Reshaping an antibody against the CBM20 domain of glucoamylase

The target was the starch-binding CBM20 domain of Aspergillus oryzae glucoamylase. The site, approached by an antibody Fv, spanned several strands and their neighbouring loops.

Target: CQVPTTVSVTFAVKATTVYGESIKIVGSISQLGSWNPSSATALNADSYTTDNPLWTGTINLPAGQSFEYKFIRVQNGAVTWESDPNRKYTVPSTCGVKSAVQSDVWR

Starting antibody: VH: QVQLVQSGAEVKKPGASVKVSCKASGYDLEVNRHNWVRQAPGQGLEWMGWIFQVLGLTNYAQKVQGRVTMTADTSTSTAYMDLRSLRSDDTAVYYCARSGDMTVAHAMAVWGQGTTVTVSS VL: DIVMTQTPLSLSVTPGQPASISCKSSQSLVFFGGYNSLYWYLQKPGQPPQLLIYKISNRFSGVPDRFSGSGSGTDFTLKISRVEAEDVGIYYCMQQQVRSRTFGQGTKVEIK

Predicted structure:
Amino acid sequence: CQVPTTVSVTFAVKATTVYGESIKIVGSISQLGSWNPSSATALNADSYTTDNPLWTGTINLPAGQSFEYKFIRVQNGAVTWESDPNRKYTVPSTCGVKSAVQSDVWR
Amino acid sequence: QVQLVQSGAEVKKPGASVKVSCKASGYDLEVNRHNWVRQAPGQGLEWMGWIFQVLGLTNYAQKVQGRVTMTADTSTSTAYMDLRSLRSDDTAVYYCARSGDMTVAHAMAVWGQGTTVTVSS
Amino acid sequence: DIVMTQTPLSLSVTPGQPASISCKSSQSLVFFGGYNSLYWYLQKPGQPPQLLIYKISNRFSGVPDRFSGSGSGTDFTLKISRVEAEDVGIYYCMQQQVRSRTFGQGTKVEIK
């Protein structure tokens, strides 16, 4: 039984937004923009409803990688960071585990 | 190697239903969006909906709302599109396509080979 | 629904010459950081569609640099700087908004 080299991680965050706003993920690793909001990765709102304001996105990350992240809300270039502290995540490094979901709520 | 392989061609009569399968390999089916797109003979592409299995969510195009059910079976890594109350204008090639990858702006980047469904009297 | 209109619907090109395909939307498209986007697909004869361009101007992996996308608002363009035999097929633009996805009617590109 092999530990995969990469894992498909789905980030799912509930964040109420208005028209013109978007949610991005930014974090300590290069795949998440190395804390630079200009390099942050966009989540999509295809699952968003008023009762379930869900933003999602999937990205392949190295198994066992640890990092910190936050969500940002962007409108017309203006960036609002979610509150402290930074979120922490470690990508699974488990035999046969090829995917994971990280579920969050905007704070 | 990421791949989507679809079930074979179907011939149906009006009023019947059809269930097209789309088997995923090289990734976990449930963690991405799986879209269904159809193409009538000599016509363009028409998006029908998607399923996002791990979150238990579906979204159907208005034109097929009420006649379509999209499901997935994680144990066989297979997505399904069930279209009911078939009409002759449902004759088309039906494609499945994976989306949701942030690195390509959530594009439908992986497509199945297509399944021809013919609805005729 | 947002209607995507492509022009021309058919294009016959001498090998090595440029080609340009226009895609116009019925409403101004506003793209907020990449959660909604404009895409280009190529459907070669007998094949499923394949992704060429995402987020208006980004080439998908393996797409030659002779393909380029541009545009904003209602007007979007795909250009092929030097058309080759392998570029034959039907090109589709597609817009993606929240719960809205529509394709243009397609542009058939042929070699003279």
């Amino acid at each position: 039984c092999q530990v995969p080299t990469t894992v498909s991680v789905t980030f799912a965050v509930k964040a109420t937004t208005v028209y013109g706003e978007s949610i991005k993920i930014v974090g300590s690793i290069s795949q998440l923009g190395s804390w630079n909001p200009s390099s942050a990765t966009a989540l999509n709102a295809d699952s968003y409803t008023t009762d379930n304001p869900l933003w999602t996105g999937t990205i392949n990350l190295p198994a066992g990688q640890s990092f910190e992240y936050k969500f940002i809300r962007v409108q017309n270039g203006a960036v609002t960071w979610e509150s402290d502290p930074n979120r922490k995540y470690t990508v699974p490094s488990t035999c046969g585990v090829k995917s994971a979901v990280q579920s969050d709520v905007w704070r | 190697q990421v791949q989507l392989v679809q079930s074979g061609a179907e011939v149906k009569k009006p009023g019947a239903s059809v269930k097209v399968s789309c088997k995923a390999s090289g990734y976990d089916l449930e963690v991405n969006r799986h879209n269904w797109v159809r193409q009538a003979p000599g016509q363009g592409l028409e998006w029908m909906g998607w399923i996002f299995q791990v979150l238990g969510l579906t979204n159907y195009a208005q034109k097929v709302q009420g006649r379509v059910t999209m499901t997935a079976d994680t144990s066989t890594s297979t997505a399904y599109m069930d279209l009911r109350s078939l009409r002759s204008d449902d004759t088309a090639v039906y494609y499945c396509a994976r989306s949701g990858d942030m690195t390509v702006a959530h594009a439908m980047a992986v497509w199945g080979q297509g399944t021809t469904v013919t609805v005729s009297s | 629904d947002i209607v995507m209109t492509q022009t021309p619907l058919s294009l016959s090109v001498t090998p090595g010459q440029p080609a340009s395909i226009s895609c116009k939307s019925s409403q101004s498209l506003v793209f907020f950081g990449g959660y909604n986007s404009l895409y280009w697909y190529l459907q070669k004869p007998g094949q499923p569609p394949q992704l060429l361009i995402y987020k208006i101007s980004n080439r998908f992996s393996g797409v030659p640099d002779r393909f380029s996308g541009s545009g904003s608002g209602t007007d979007f363009t795909l250009k092929i700087s030097r058309v080759e035999a392998e570029d034959v097929g039907i090109y589709y633009c597609m817009q993606q908004q929240v719960r809205s996805r529509t394709f243009g009617q397609g542009t058939k590109v042929e070699i003279k």

All structures and binding outcomes here were computed, not measured. Numbering is sequential along each chain, with antibody residues marked heavy or light and all others belonging to the target. Each mutant was made from the template, the best design up to that point.

In the heavy p.Met102Ser/p.His106Tyr mutant, predicted binding was about as strong as in the template, which was kept. Heavy Met102 had rested against Ile25, Thr41 and Gly57 through Ile59, whereas serine found no lasting partner. Heavy Tyr106 preserved histidine's hydrogen bond to the Ala42 backbone. The antibody shifted, and new contacts elsewhere may have offset the loss.

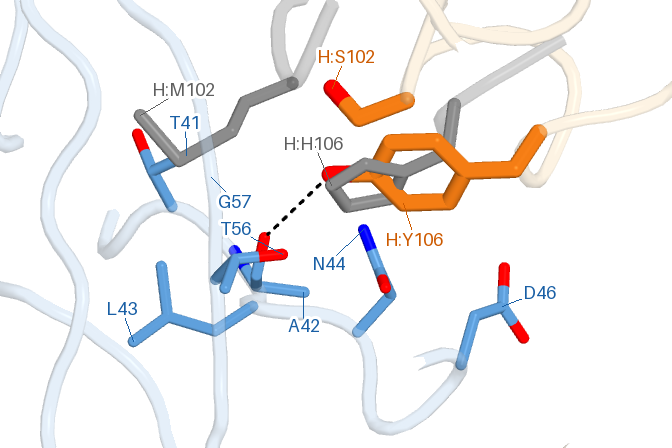
Heavy p.Met102Ser/p.His106Tyr near Thr41, Ala42 and Asn44, with old side chains gray, new ones orange and target residues blue. Throughout, dashed lines are the polar contacts of just the one model drawn; the discussion ignores those that don't recur across predictions.

Scoring of light p.Phe32Glu/p.Tyr35Arg placed its predicted binding below the template's. Light Phe32 had lain against Tyr19 and Gly20; in a shifted pose, glutamate hydrogen-bonded to Thr17. Light Arg35 lost tyrosine's contacts with Ser22, Asn44, Ala45 and Trp55, suggesting that charges were poor substitutes for rings on this partly aromatic surface.

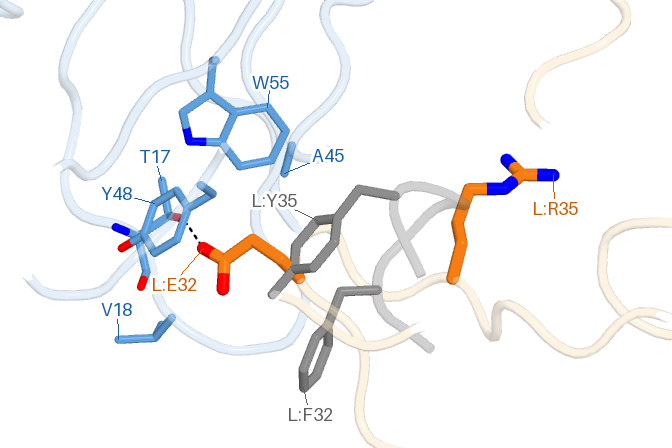
Light p.Phe32Glu/p.Tyr35Arg near Thr17, Tyr48 and Trp55, with the old antibody laid onto the new pose.

In the model, heavy p.Thr103Val/p.His106Tyr with light p.Val30Leu appeared to leave the antibody worse at binding. Heavy Val103 lost threonine's contact with Ile59, and heavy Tyr106 held Asn44 but not Ala42 or Leu43. The longer light Leu30 settled against Tyr19, apparently too little compensation as the pose moved.

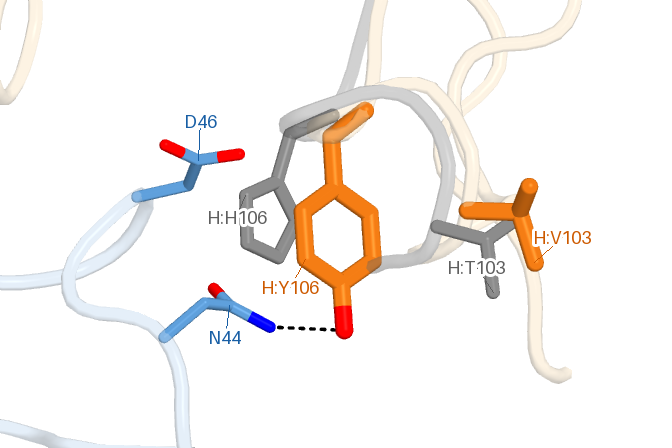
Heavy p.Thr103Val/p.His106Tyr near Asn44 and Asp46, with the old antibody laid onto the new pose.

The computed verdict on heavy p.Arg33Asn/p.Met102Val was reduced binding. Heavy Arg33 had hydrogen-bonded to Asn44, Ser47 and Thr56, and the shorter asparagine reached none of them. Heavy Val102 retained most of methionine's contacts but missed Ile25. Either shortening could have contributed.

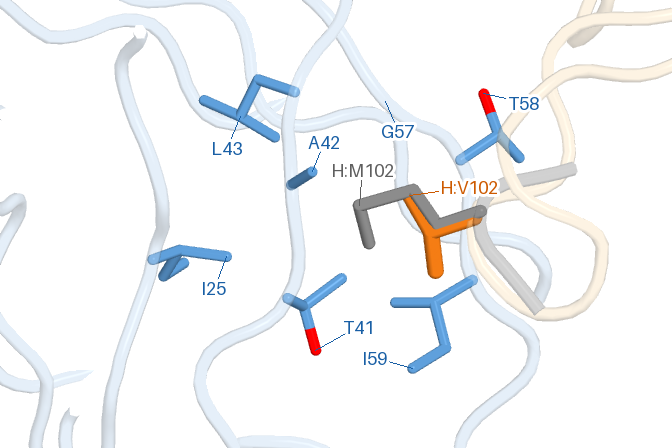
Heavy p.Met102Val among Ile25, Thr41, Thr58 and Ile59.

In the light p.Phe32Asn/p.Gly33Trp mutant, modelled binding was weaker than in the template. Light Asn32 only grazed Tyr19, where phenylalanine had packed. Light Trp33 covered Ala45, Tyr48 and Trp55, but light Tyr35 lost Ala45 and Trp55, so the new ring seemed to displace an existing one.

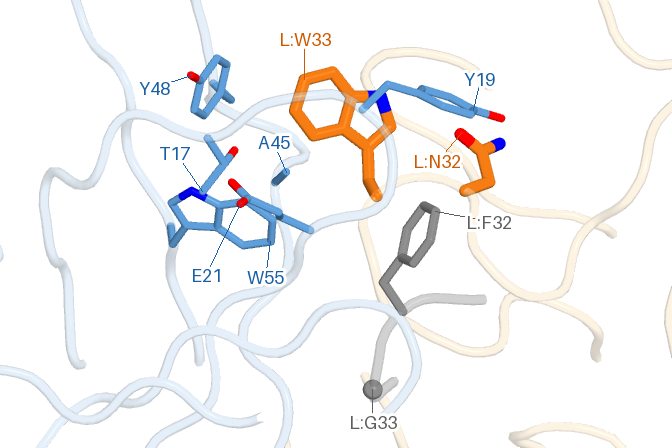
Light p.Phe32Asn/p.Gly33Trp near Tyr19, Ala45 and Trp55, with the old antibody laid onto the new pose.

Scoring put heavy p.Arg33Thr with light p.Gly34Ile roughly level with the template in predicted binding, and the template stayed. Heavy Thr33 gave up arginine's hydrogen bonds. Light Ile34 reached Ser22, Val74 and Gln75, whereas glycine had merely brushed Ala42, perhaps balancing that loss.

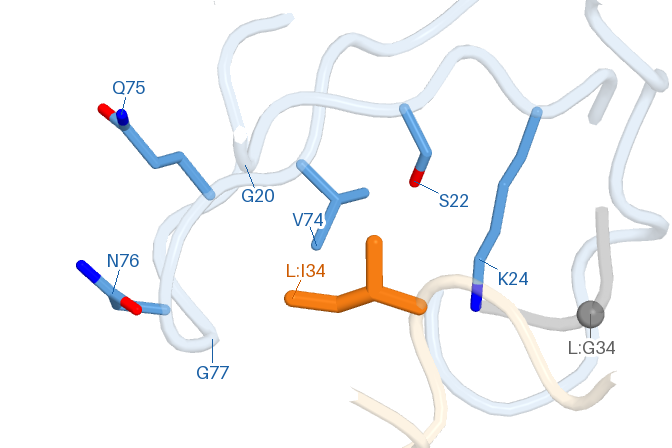
Light p.Gly34Ile near Ser22, Val74 and Gln75, with the old antibody laid onto the new pose.

As modelled, heavy p.Arg33His/p.His106Asn appeared to make a poorer binder. Of arginine's partners, heavy His33 kept only Ser47. Heavy Asn106 exchanged hydrogen bonds to Ala42 and Asn44 for one to Asp46. The thinner polar network may explain the decline.

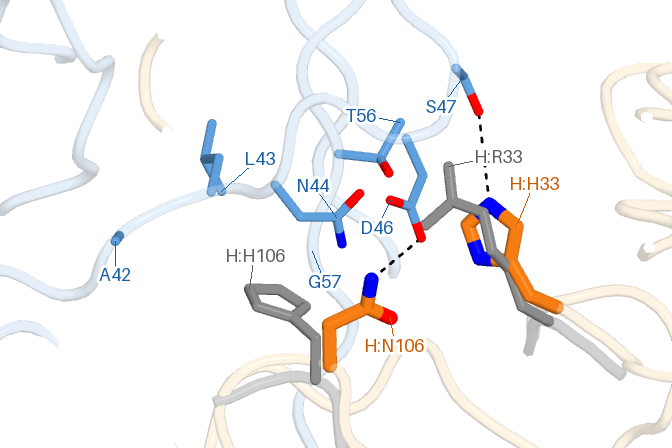
Heavy p.Arg33His/p.His106Asn around Asn44, Asp46 and Ser47.

The prediction for heavy p.Asp28Tyr with light p.Arg99Met was reduced binding. Heavy Tyr28 lay against Ser8 and Lys98 without aspartate's hydrogen bond to Ser99. Light Met99 touched Thr49 but lost arginine's bond to the Tyr48 backbone. The pose moved, and packing apparently failed to replace those polar links.

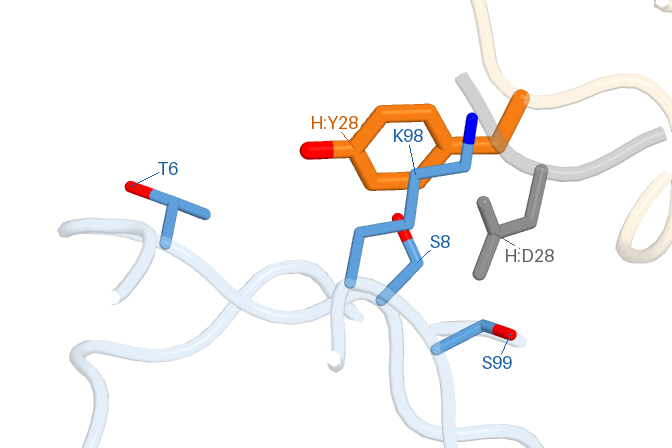
Heavy p.Asp28Tyr beside Ser8, Lys98 and Ser99.

In the light p.Gly33Glu/p.Tyr35Ile mutant, predicted binding was slightly stronger, making it the new template. Where glycine had hardly reached Lys24, light Glu33 formed a salt bridge with it. Light Ile35 kept only Trp55 of tyrosine's partners, while light Gly34 gained a backbone hydrogen bond with Ala45. These polar gains plausibly outweighed the lost packing.

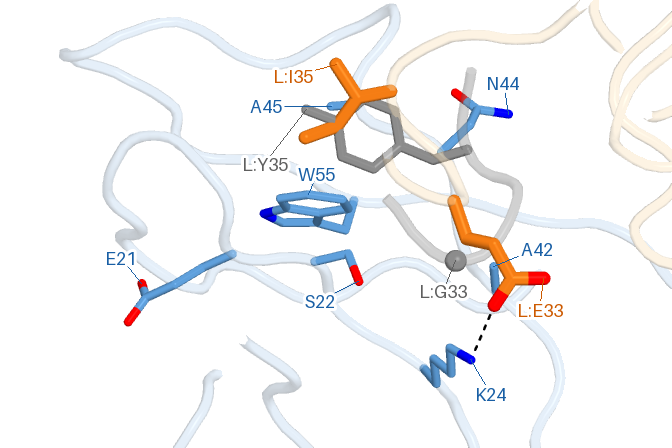
Light p.Gly33Glu/p.Tyr35Ile near Lys24, Ala45 and Trp55.

Scoring of heavy p.Met102Asn/p.His106Tyr/p.Ala107Tyr placed its expected binding above the template's, and all three replacements were carried forward. Heavy Asn102 shed methionine's broad packing, heavy Tyr106 lost histidine's hydrogen bonds, and heavy position 107 had no stable contact before or after. Elsewhere, heavy Glu30 took over bonding to Ser99 from heavy Asp28. The contacts did not readily explain the gain.

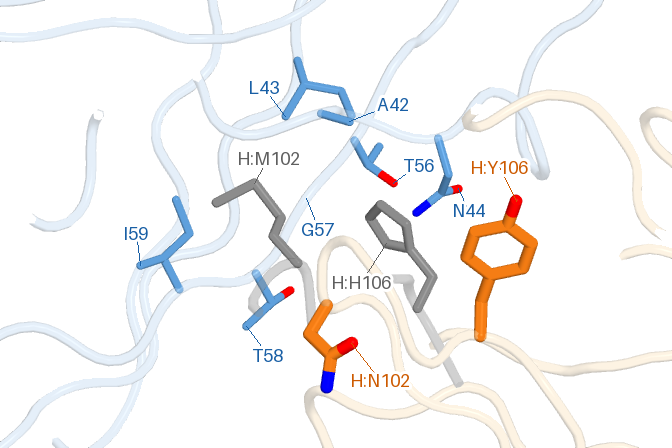
Heavy p.Met102Asn/p.His106Tyr near Ala42, Asn44 and Thr58.

In the model, heavy p.Gln53Ala with light p.Ile35Tyr appeared to leave the antibody slightly better at binding, and this became the template. Heavy position 53 had no steady partner in either form. The restored light Tyr35 spread beyond Trp55 to Tyr19, Glu21 and Ala45, and hydrogen-bonded to the Gly20 and Glu21 backbone. Its ring and hydroxyl probably helped, though the replacement was not tested alone.

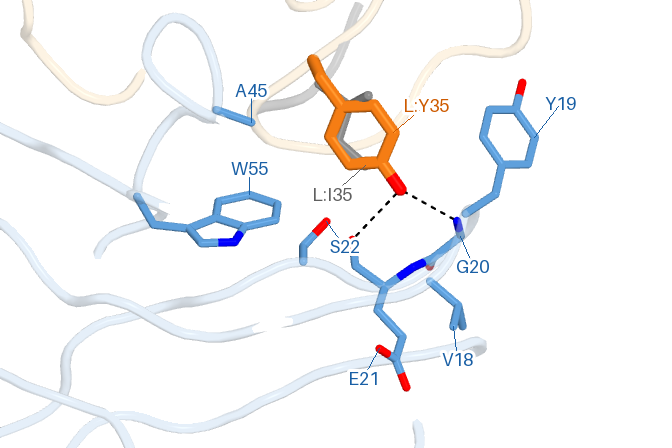
Light p.Ile35Tyr among Tyr19, Gly20, Glu21 and Trp55.

The computed verdict on heavy p.Thr103Ile with light p.Gly34Leu/p.Tyr35Arg was greatly reduced binding. Heavy Ile103 kept Thr41 and added Ala42. Light Leu34 traded glycine's backbone bond with Ala45 for packing against Ala45, Tyr48 and Trp55, while light Arg35 left tyrosine's patch to pair with Asp46. Heavy Asp101 also lost its backbone bond with Thr58. The new salt bridge apparently could not repay these losses.

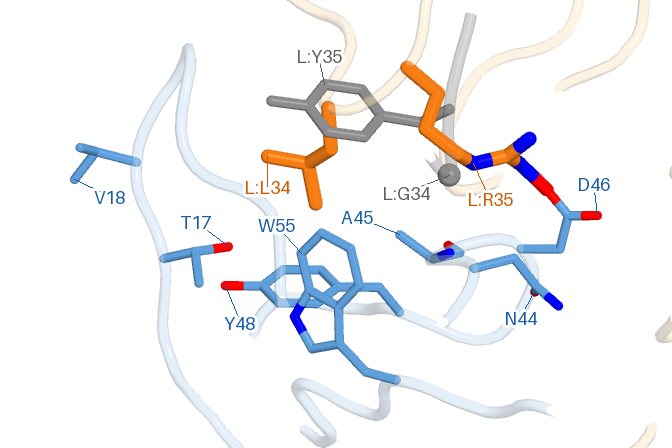
Light p.Gly34Leu/p.Tyr35Arg near Ala45, Asp46 and Trp55.

With heavy p.Trp50Asn/p.Thr103Met and light p.Glu33Gln, predicted binding was far weaker than in the template. Heavy Asn50 lost tryptophan's packing against Asp46 and Ser47, although heavy Met103 extended beyond Thr41 to Ala42, Leu43 and Gly57. Neutral light Gln33 gave up the Lys24 salt bridge and bonded to Thr17 and Tyr48 in a shifted pose. Losing both ring and charge may have unseated the antibody.

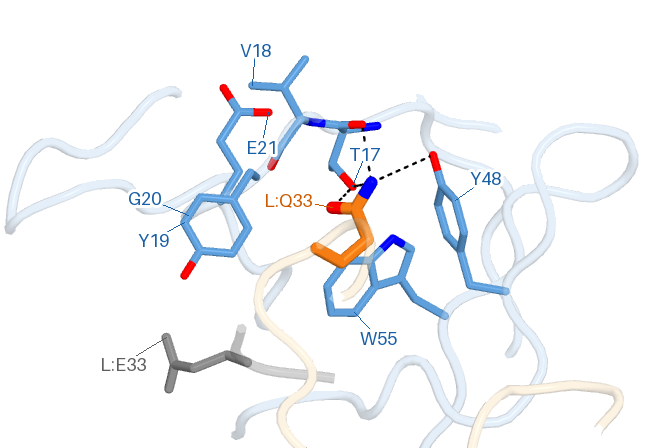
Light p.Glu33Gln near Thr17, Val18 and Tyr48, with the old antibody laid onto the new pose.

Scoring put heavy p.Val54Phe/p.Tyr106His with light p.Asn36Thr far below the template in predicted binding. Heavy Phe54 kept Thr10 and added Ser99 through Val101, but neighbouring antibody residues lost their hold on Ser8, Ser99 and Val101, possibly through crowding. Heavy Tyr106 had by now settled against Asn44 and Asp46, and histidine still engaged both. Light Thr36 lost a faint contact with Tyr19.

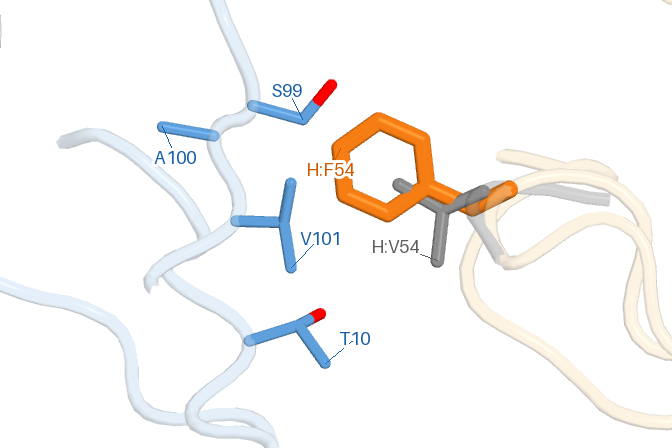
Heavy p.Val54Phe beside Thr10, Ser99 and Val101.

The best design overall carried heavy p.Gln53Ala/p.Met102Asn/p.His106Tyr/p.Ala107Tyr and light p.Gly33Glu. It was predicted to bind far better than the starting antibody, with a confidently modelled interface.

Final antibody: VH: QVQLVQSGAEVKKPGASVKVSCKASGYDLEVNRHNWVRQAPGQGLEWMGWIFAVLGLTNYAQKVQGRVTMTADTSTSTAYMDLRSLRSDDTAVYYCARSGDNTVAYYMAVWGQGTTVTVSS VL: DIVMTQTPLSLSVTPGQPASISCKSSQSLVFFEGYNSLYWYLQKPGQPPQLLIYKISNRFSGVPDRFSGSGSGTDFTLKISRVEAEDVGIYYCMQQQVRSRTFGQGTKVEIK

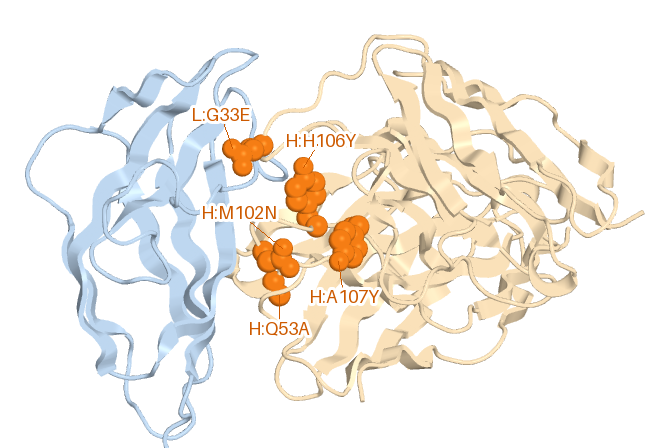
The whole final complex, with the target pale blue, the antibody pale orange and side chains that differ from the start as orange spheres.

The predictions favored a polar core with packing around it. Heavy Asp101 hydrogen-bonded to Asn44, Thr56 and Thr58, while heavy Arg33 and light Arg101 supplied positive charges for Asp46, with heavy Trp50 alongside. They also favored an acid at light 33 for Lys24, glycine at light 34 against the Ala45 backbone, and aromatic rings at light 32 and 35 for the surface around Tyr19 and Trp55.

The choices to avoid appeared to be arginine at light 35, bulk at heavy 54, and removing the heavy 50 ring together with the light 33 charge. Shortening heavy Arg33 never improved predicted binding, whereas heavy Met102 proved dispensable despite its broad contacts. Because replacements always came in groups, each of these preferences remained an inference.